The target is the restriction endonuclease type IV Mrr domain-containing protein from Massilia sp. KIM, possibly a single domain of it.

Target sequence: MAQQREGSAVADEENDHDQFAASLLALTLIRNGYLTQKEVRVGRGRTADLLVSKEMQDGSVDRFAVELKWVSSPTQVQQIGEDLLAQRKALSALLGIPVYGAFVIGDGSEVQVDAELESRMLYSPEDMRVLTLQPT

Starting minibinder sequence: ERIMKFEIIFRDPDNPNRKYRITLEVDLDDKEEIKALIEFLEQLKKLFGDSMVVKFSSEENEDGEEEIYLEDANELIERLKRRLKQ

Here is the predicted structure of the unmutated complex.
Amino acid sequence: MAQQREGSAVADEENDHDQFAASLLALTLIRNGYLTQKEVRVGRGRTADLLVSKEMQDGSVDRFAVELKWVSSPTQVQQIGEDLLAQRKALSALLGIPVYGAFVIGDGSEVQVDAELESRMLYSPEDMRVLTLQPT
Amino acid sequence: ERIMKFEIIFRDPDNPNRKYRITLEVDLDDKEEIKALIEFLEQLKKLFGDSMVVKFSSEENEDGEEEIYLEDANELIERLKRRLKQ
Repeated sequence: MAQQREGSAVADEENDHDQFAASLLALTLIRNGYLTQKEVRVGRGRTADLLVSKEMQDGSVDRFAVELKWVSSPTQVQQIGEDLLAQRKALSALLGIPVYGAFVIGDGSEVQVDAELESRMLYSPEDMRVLTLQPT
Repeated sequence: ERIMKFEIIFRDPDNPNRKYRITLEVDLDDKEEIKALIEFLEQLKKLFGDSMVVKFSSEENEDGEEEIYLEDANELIERLKRRLKQ
């Protein structure tokens, strides 16, 4: 029972951190002209952390989803990204749109979140037109 | 268009050596950006509490940046909500 309670408490804390990360990223995307929706149910019991869209000047719609992860140190980003790749591919197939991974790195000291987000969020950057928190 | 730079510094109340710094630019004439900033601050409160240091300044001033400090997320949220109503 201790493992079950500990696992539930850890899962709750990770969900709260992911919600925080989602609202930070949504603010950045809205600054860059995107419409955002958080925690979108997409079928088969799956939820996209962010669903994002922008109508381009030619009338086309730039649409993608983002799966977010709060990580406690930069050394975890590579492994967590690799572990989540299958999940992102499954979500992309279900939605019929690209799904990107984004990380918000929290270290127990002063961490420049926007610089780390820019360098670490873009596994597939070509459709991420502006995913920038301005540092200065 | 009125772009303000925000630097938000906050701590984990349960682990005081965890200190985070987030820098943002927000157009205070864009209501969707203001709403998004409010929502972000609400999530920050939920996770890290009300205590924070917020520095903000404008680059429109030829005299350089002037910094204004707030130590309470609720005060900043209240200011932003009033701006939404204008």

All structures and binding outcomes here are computational predictions, with no experiment behind them.

The first candidate carried F40→L in the binder's first helix, and its predicted affinity fell far below that of the reference (the best design so far, here the starting one). F40 had rested against the target's F20, S23, L24 and L27, and with leucine no reliable complex was predicted. In this setting, the smaller side chain may have covered too little of that mostly nonpolar patch.

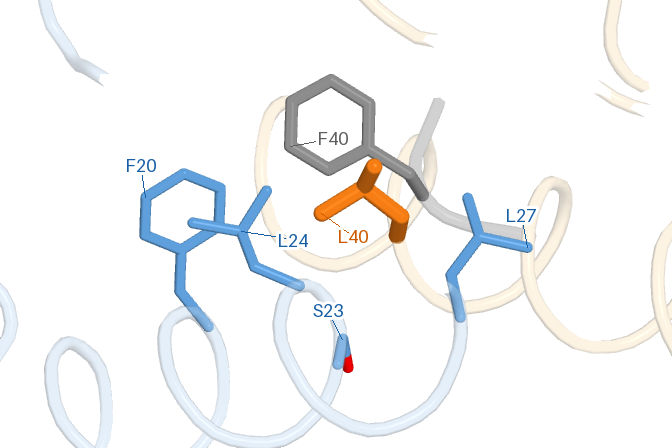
F40→L near target F20, S23, L24 and L27, with the old side chain gray, the new one orange and target residues blue. Each close-up shows one of several predicted models, with close polar atoms joined by dashes; the text goes by what most predictions agree on, which may be fewer bonds.

Per the model, N17→S, K19→I and Q43→S together probably impaired recognition severely. Binder N17, in a loop, and K19, on the second strand, had made no lasting target contact, whereas Q43 on the helix had leaned on target F20. The candidate had no dependable binding mode, and the loss could not be assigned to one mutation.

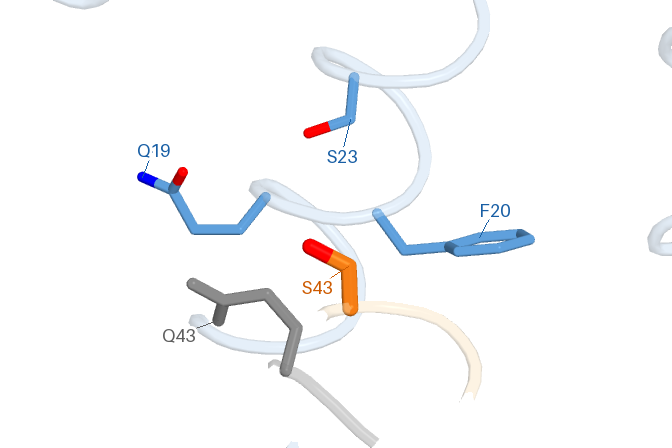
Q43→S with target Q19, F20 and S23.

When R21→E, T23→S and D27→I were introduced into the binder's second strand, predicted binding was greatly weakened. R21 and T23 had no stable contact with the target, and D27 only grazed target R31. Those sparse contacts did not explain why the candidate failed to settle on the target.

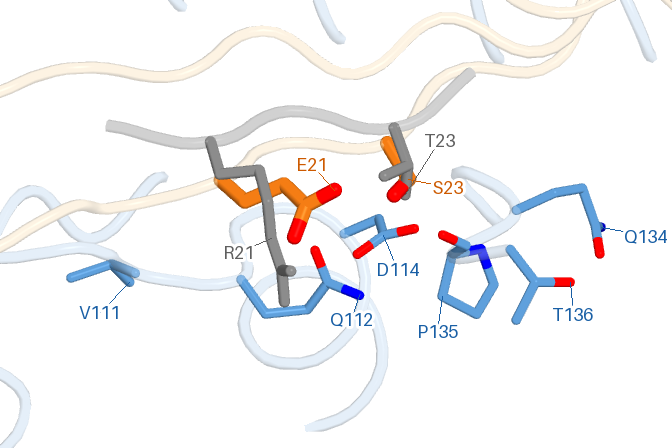
R21→E and T23→S overlaid on the reference pose, with target V111, Q112, D114 and Q134 to T136.

With L24→A, computed affinity diminished sharply. Binder L24, on the second strand, had sat against target L27, and the alanine candidate could not be placed with confidence. A methyl group was probably too short to sustain this hydrophobic contact.

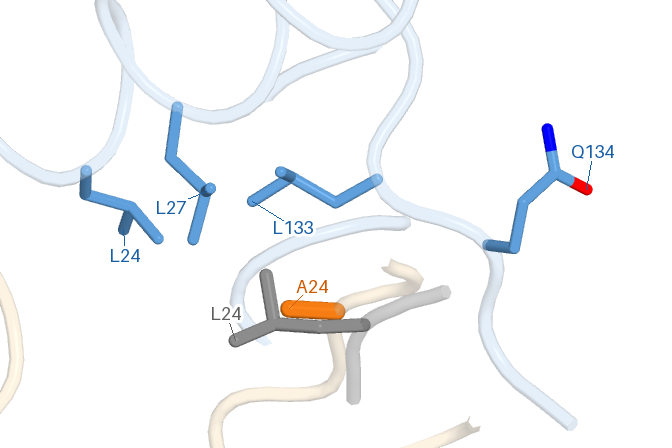
L24→A overlaid on the reference pose, with target L24, L27, L133 and Q134.

The combination of F40→N, Q43→M and K46→P probably did great harm to recognition, according to the model. Binder F40 and Q43 had both contacted target F20, while K46 had just brushed target D16, and no credible complex remained. A polar amide facing a hydrophobic patch and a proline within the helix were both plausible causes.

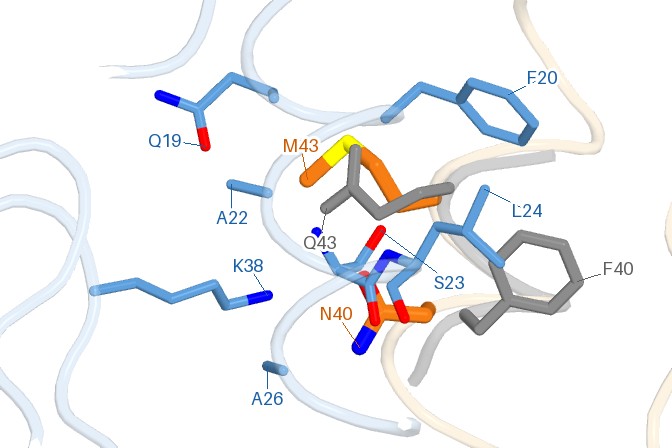
F40→N and Q43→M overlaid on the reference pose, with target residues including Q19, F20, S23 and L24.

When F48→R was introduced into the binder's first helix, modelled binding became much weaker. F48 had lain against target F20, and with arginine the binder's placement was uncertain. A flexible, charged side chain was presumably a poor substitute in a contact between aromatic rings.

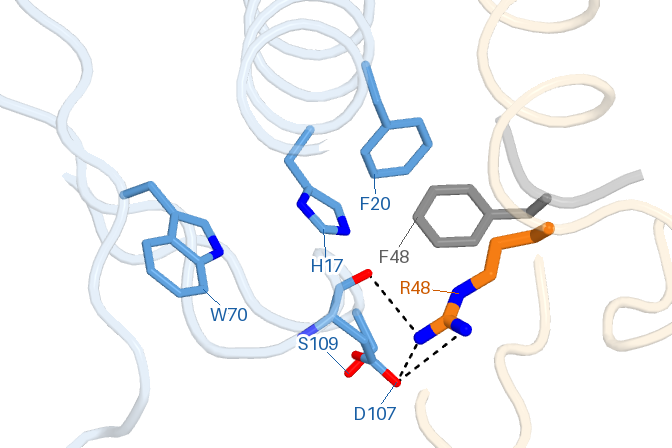
F48→R with target H17, F20, W70, D107 and S109.

For K19→S, I22→A, E25→R and Q43→K, predicted affinity was far below the reference. On the binder, K19 had no regular partner, I22 had contacted target L24, E25 had skimmed target R31, and Q43 had met target F20. No reliable pose emerged. Lost hydrophobic bulk at 22 or a positive charge near R31 could have contributed, but neither was tested alone.

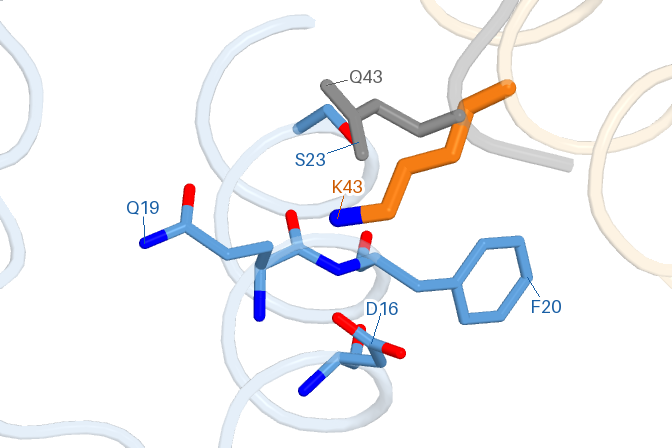
Q43→K overlaid on the reference pose, with target D16, Q19, F20 and S23.

Per the model, L47→A probably enhanced recognition, and this candidate became the reference. Binder L47, on the first helix, had pressed against target D16, H17 and F20, whereas alanine contacted only D16. The binder shifted, and its L37 lost contact with target L27. Since the gain came despite these losses, the leucine may have been too bulky to let the helix seat well.

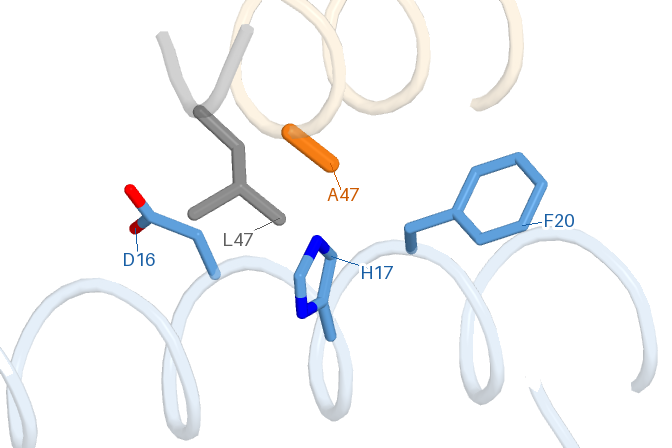
L47→A with target D16, H17 and F20.

When K19→I, A36→G and S51→G were added, predicted binding improved, and all three were carried forward. In the shifted reference, binder K19 had rested on target T136 and shared a backbone hydrogen bond with it, but I19 made no consistent contact. A36, on the helix, had contacted target L27, while glycine only grazed L27 and I30. Loop position 51 had no steady partner either way. These contacts did not account for the gain.

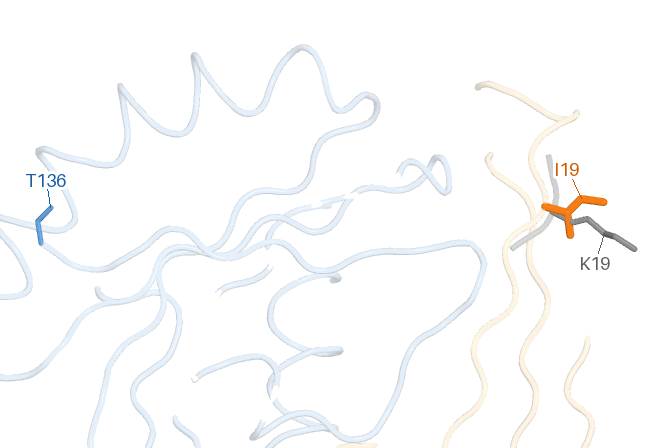
K19→I with target T136.

With T23→I alone, computed affinity dropped far below the new reference. Binder T23 had no lasting target contact, yet the isoleucine candidate gave no trustworthy complex. The contacts offered no explanation.

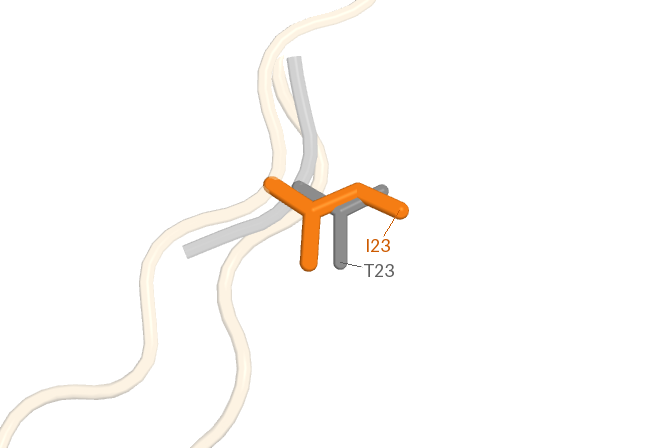
T23→I overlaid on the reference pose, with no target residue near enough to draw.

The model indicated that I19→L, L24→T, E33→D and G36→V probably impaired recognition severely. Binder I19 had no regular partner, L24 had contacted target L27, and G36 had lightly touched L27 and I30. E33, on the helix, had lain against target I30 and R31 and formed a salt bridge with R31. The candidate lacked a dependable pose. Threonine may have weakened the hydrophobic contact, aspartate may have fallen short of R31, or valine may have crowded the target.

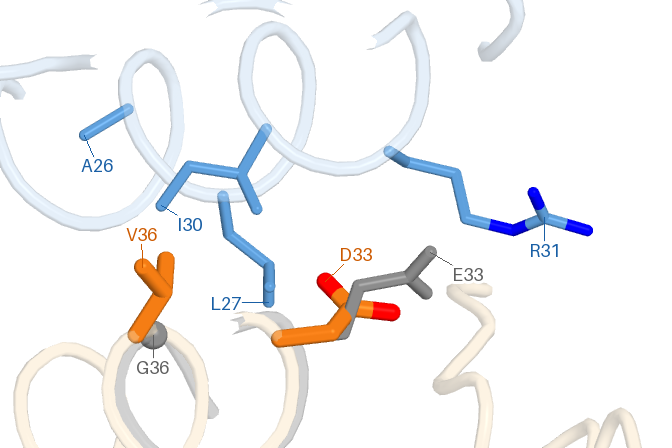
E33→D and G36→V overlaid on the reference pose, with target A26, L27, I30 and R31.

When T23→I, E39→D, F40→L and Q43→S were introduced together, modelled binding improved, making this candidate the reference. Binder D39 kept the salt bridge that E39 had made with target K38 and added a hydrogen bond to target S23. L40 still covered target F20, S23 and L24, but no longer L27. Q43 had contacted target Q19, F20 and S23, while serine stayed against F20 and hydrogen bonded to S23. I23 made no steady contact.

Shorter side chains may have let the helix approach closely enough for both hydrogen bonds, though no single mutation could take the credit. T23→I and F40→L had each fared badly alone, as had Q43→S in another combination, so their effects appeared to depend on the surrounding sequence.

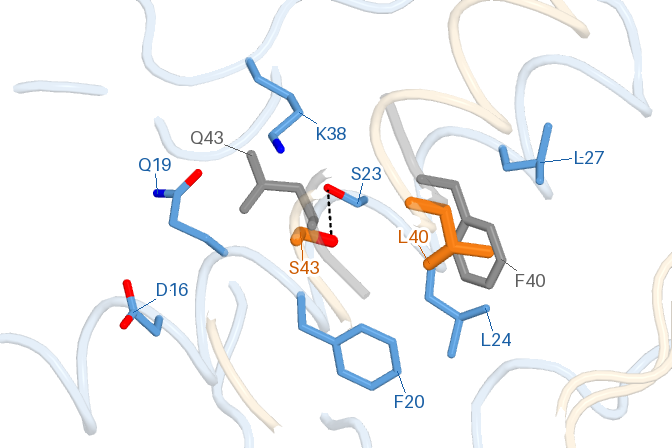
F40→L and Q43→S with target residues including F20, S23, L24, L27 and K38.

For F48→A, predicted affinity diminished greatly. Binder F48 had by then been nestled against target H17, F20 and W70, and alanine held none of them. Binder L37 also lost target L27 and A47 lost H17, although D39 gained packing against target K38. As with arginine earlier, the result suggested that the phenyl ring anchored this end of the helix.

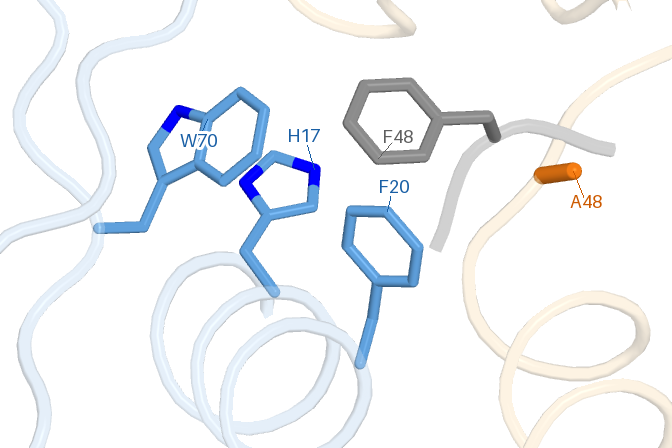
F48→A with target H17, F20 and W70.

Per the model, F10→L, I22→L and A47→G probably left recognition much poorer. Binder F10, on the first strand, had rested on target F20, which leucine only brushed. L22 kept the F20 contact of I22 and added target L24. A47 had met target D16 and H17, whereas glycine barely reached D16. Elsewhere, binder Y20 gained target D107, but L37 lost L27 and S43 lost its packing on F20. Thinner coverage of F20 and a more flexible helix were possible causes.

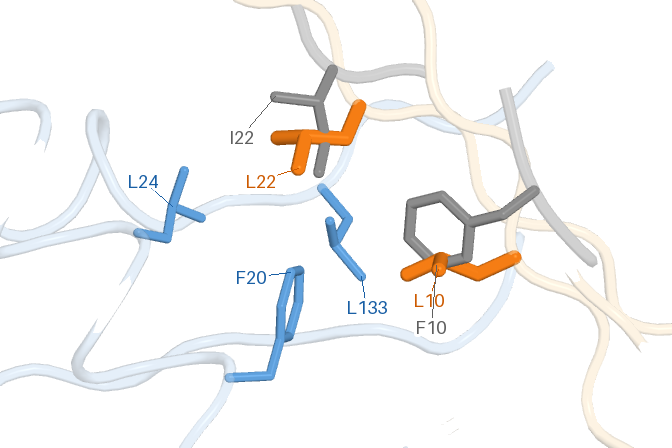
I22→L and F10→L with target F20, L24 and L133.

When E25→L, D39→E, S43→L and F48→Y were introduced, computed binding was severely weakened. Binder E25 had held target R31 through a salt bridge and a hydrogen bond involving the backbone. D39 had paired with target K38, both D39 and S43 had hydrogen bonded to S23, and F48 had sat among H17, F20 and W70. No confident placement survived. The leucines removed polar groups and tyrosine brought a hydroxyl to the aromatic cluster, but their effects could not be separated.

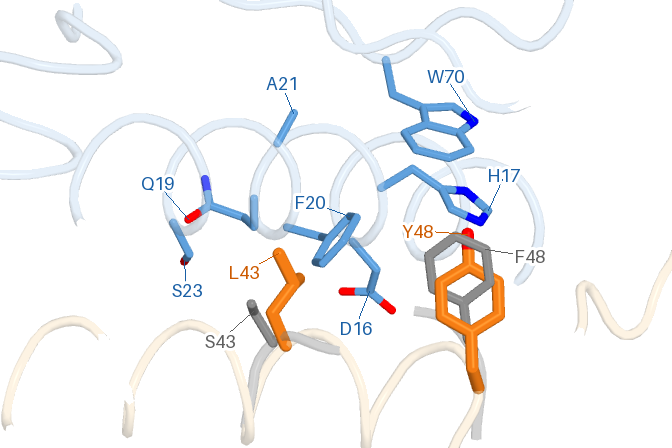
F48→Y and S43→L overlaid on the reference pose, with target residues including H17, F20, S23 and W70.

With D39→G, predicted affinity diminished relative to the reference. Binder D39's hydrogen bond to target S23 and salt bridge with K38 gave way to glancing contacts, while binder F10 gained target L131. The decline was consistent with the carboxylate being useful, although glycine may also have loosened the helix.

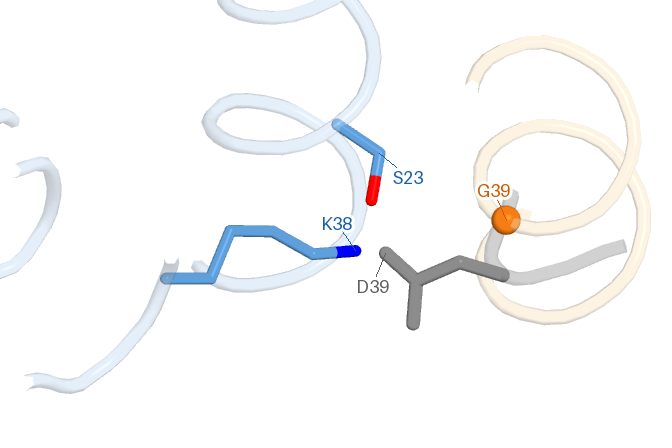
D39→G with target S23 and K38.

The best design overall carried K19→I, T23→I, A36→G, E39→D, F40→L, Q43→S, L47→A and S51→G. Its predicted binding was far better than that of the starting design, and its interface was modelled with confidence.

Final sequence: ERIMKFEIIFRDPDNPNRIYRIILEVDLDDKEEIKGLIDLLESLKKAFGDGMVVKFSSEENEDGEEEIYLEDANELIERLKRRLKQ

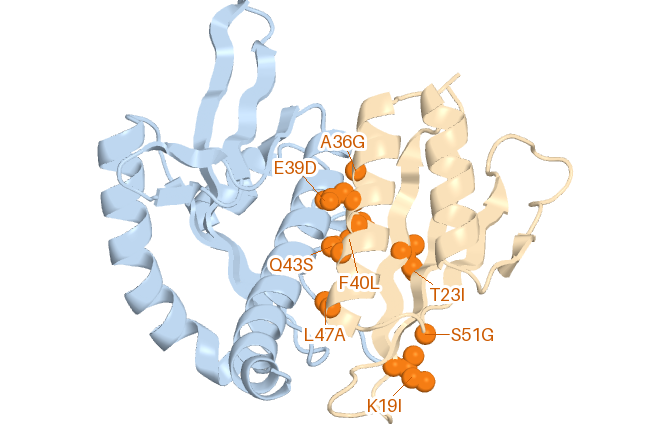
The final complex, with the target pale blue, the binder pale orange and side chains that differ from the start as orange spheres.

The predictions favored a binder that surrounded target F20 with nonpolar side chains, here F10, I22, L40, L44 and F48. Phenylalanine at 48, which also met target H17 and W70, had the clearest support. Target L27 was covered by binder L24 and L37, and bulk at 24 appeared necessary. On the helix, the predictions preferred alanine to leucine at 47, and accepted leucine at 40 when accompanied by changes that included D39 and S43.

Around this core, the favored design offered acidic side chains to the target's basic ones, with E25 and E33 at R31 and D39 at K38, while D39 and S43 hydrogen bonded to target S23. Binder Y20 hydrogen bonded to the backbone of target G106, and I19 paired backbones with target T136 in the final complex. The predictions argued against alanine or arginine at 48, alanine at 24 and glycine at 39, and against assuming that a mutation would behave the same alone and in combination.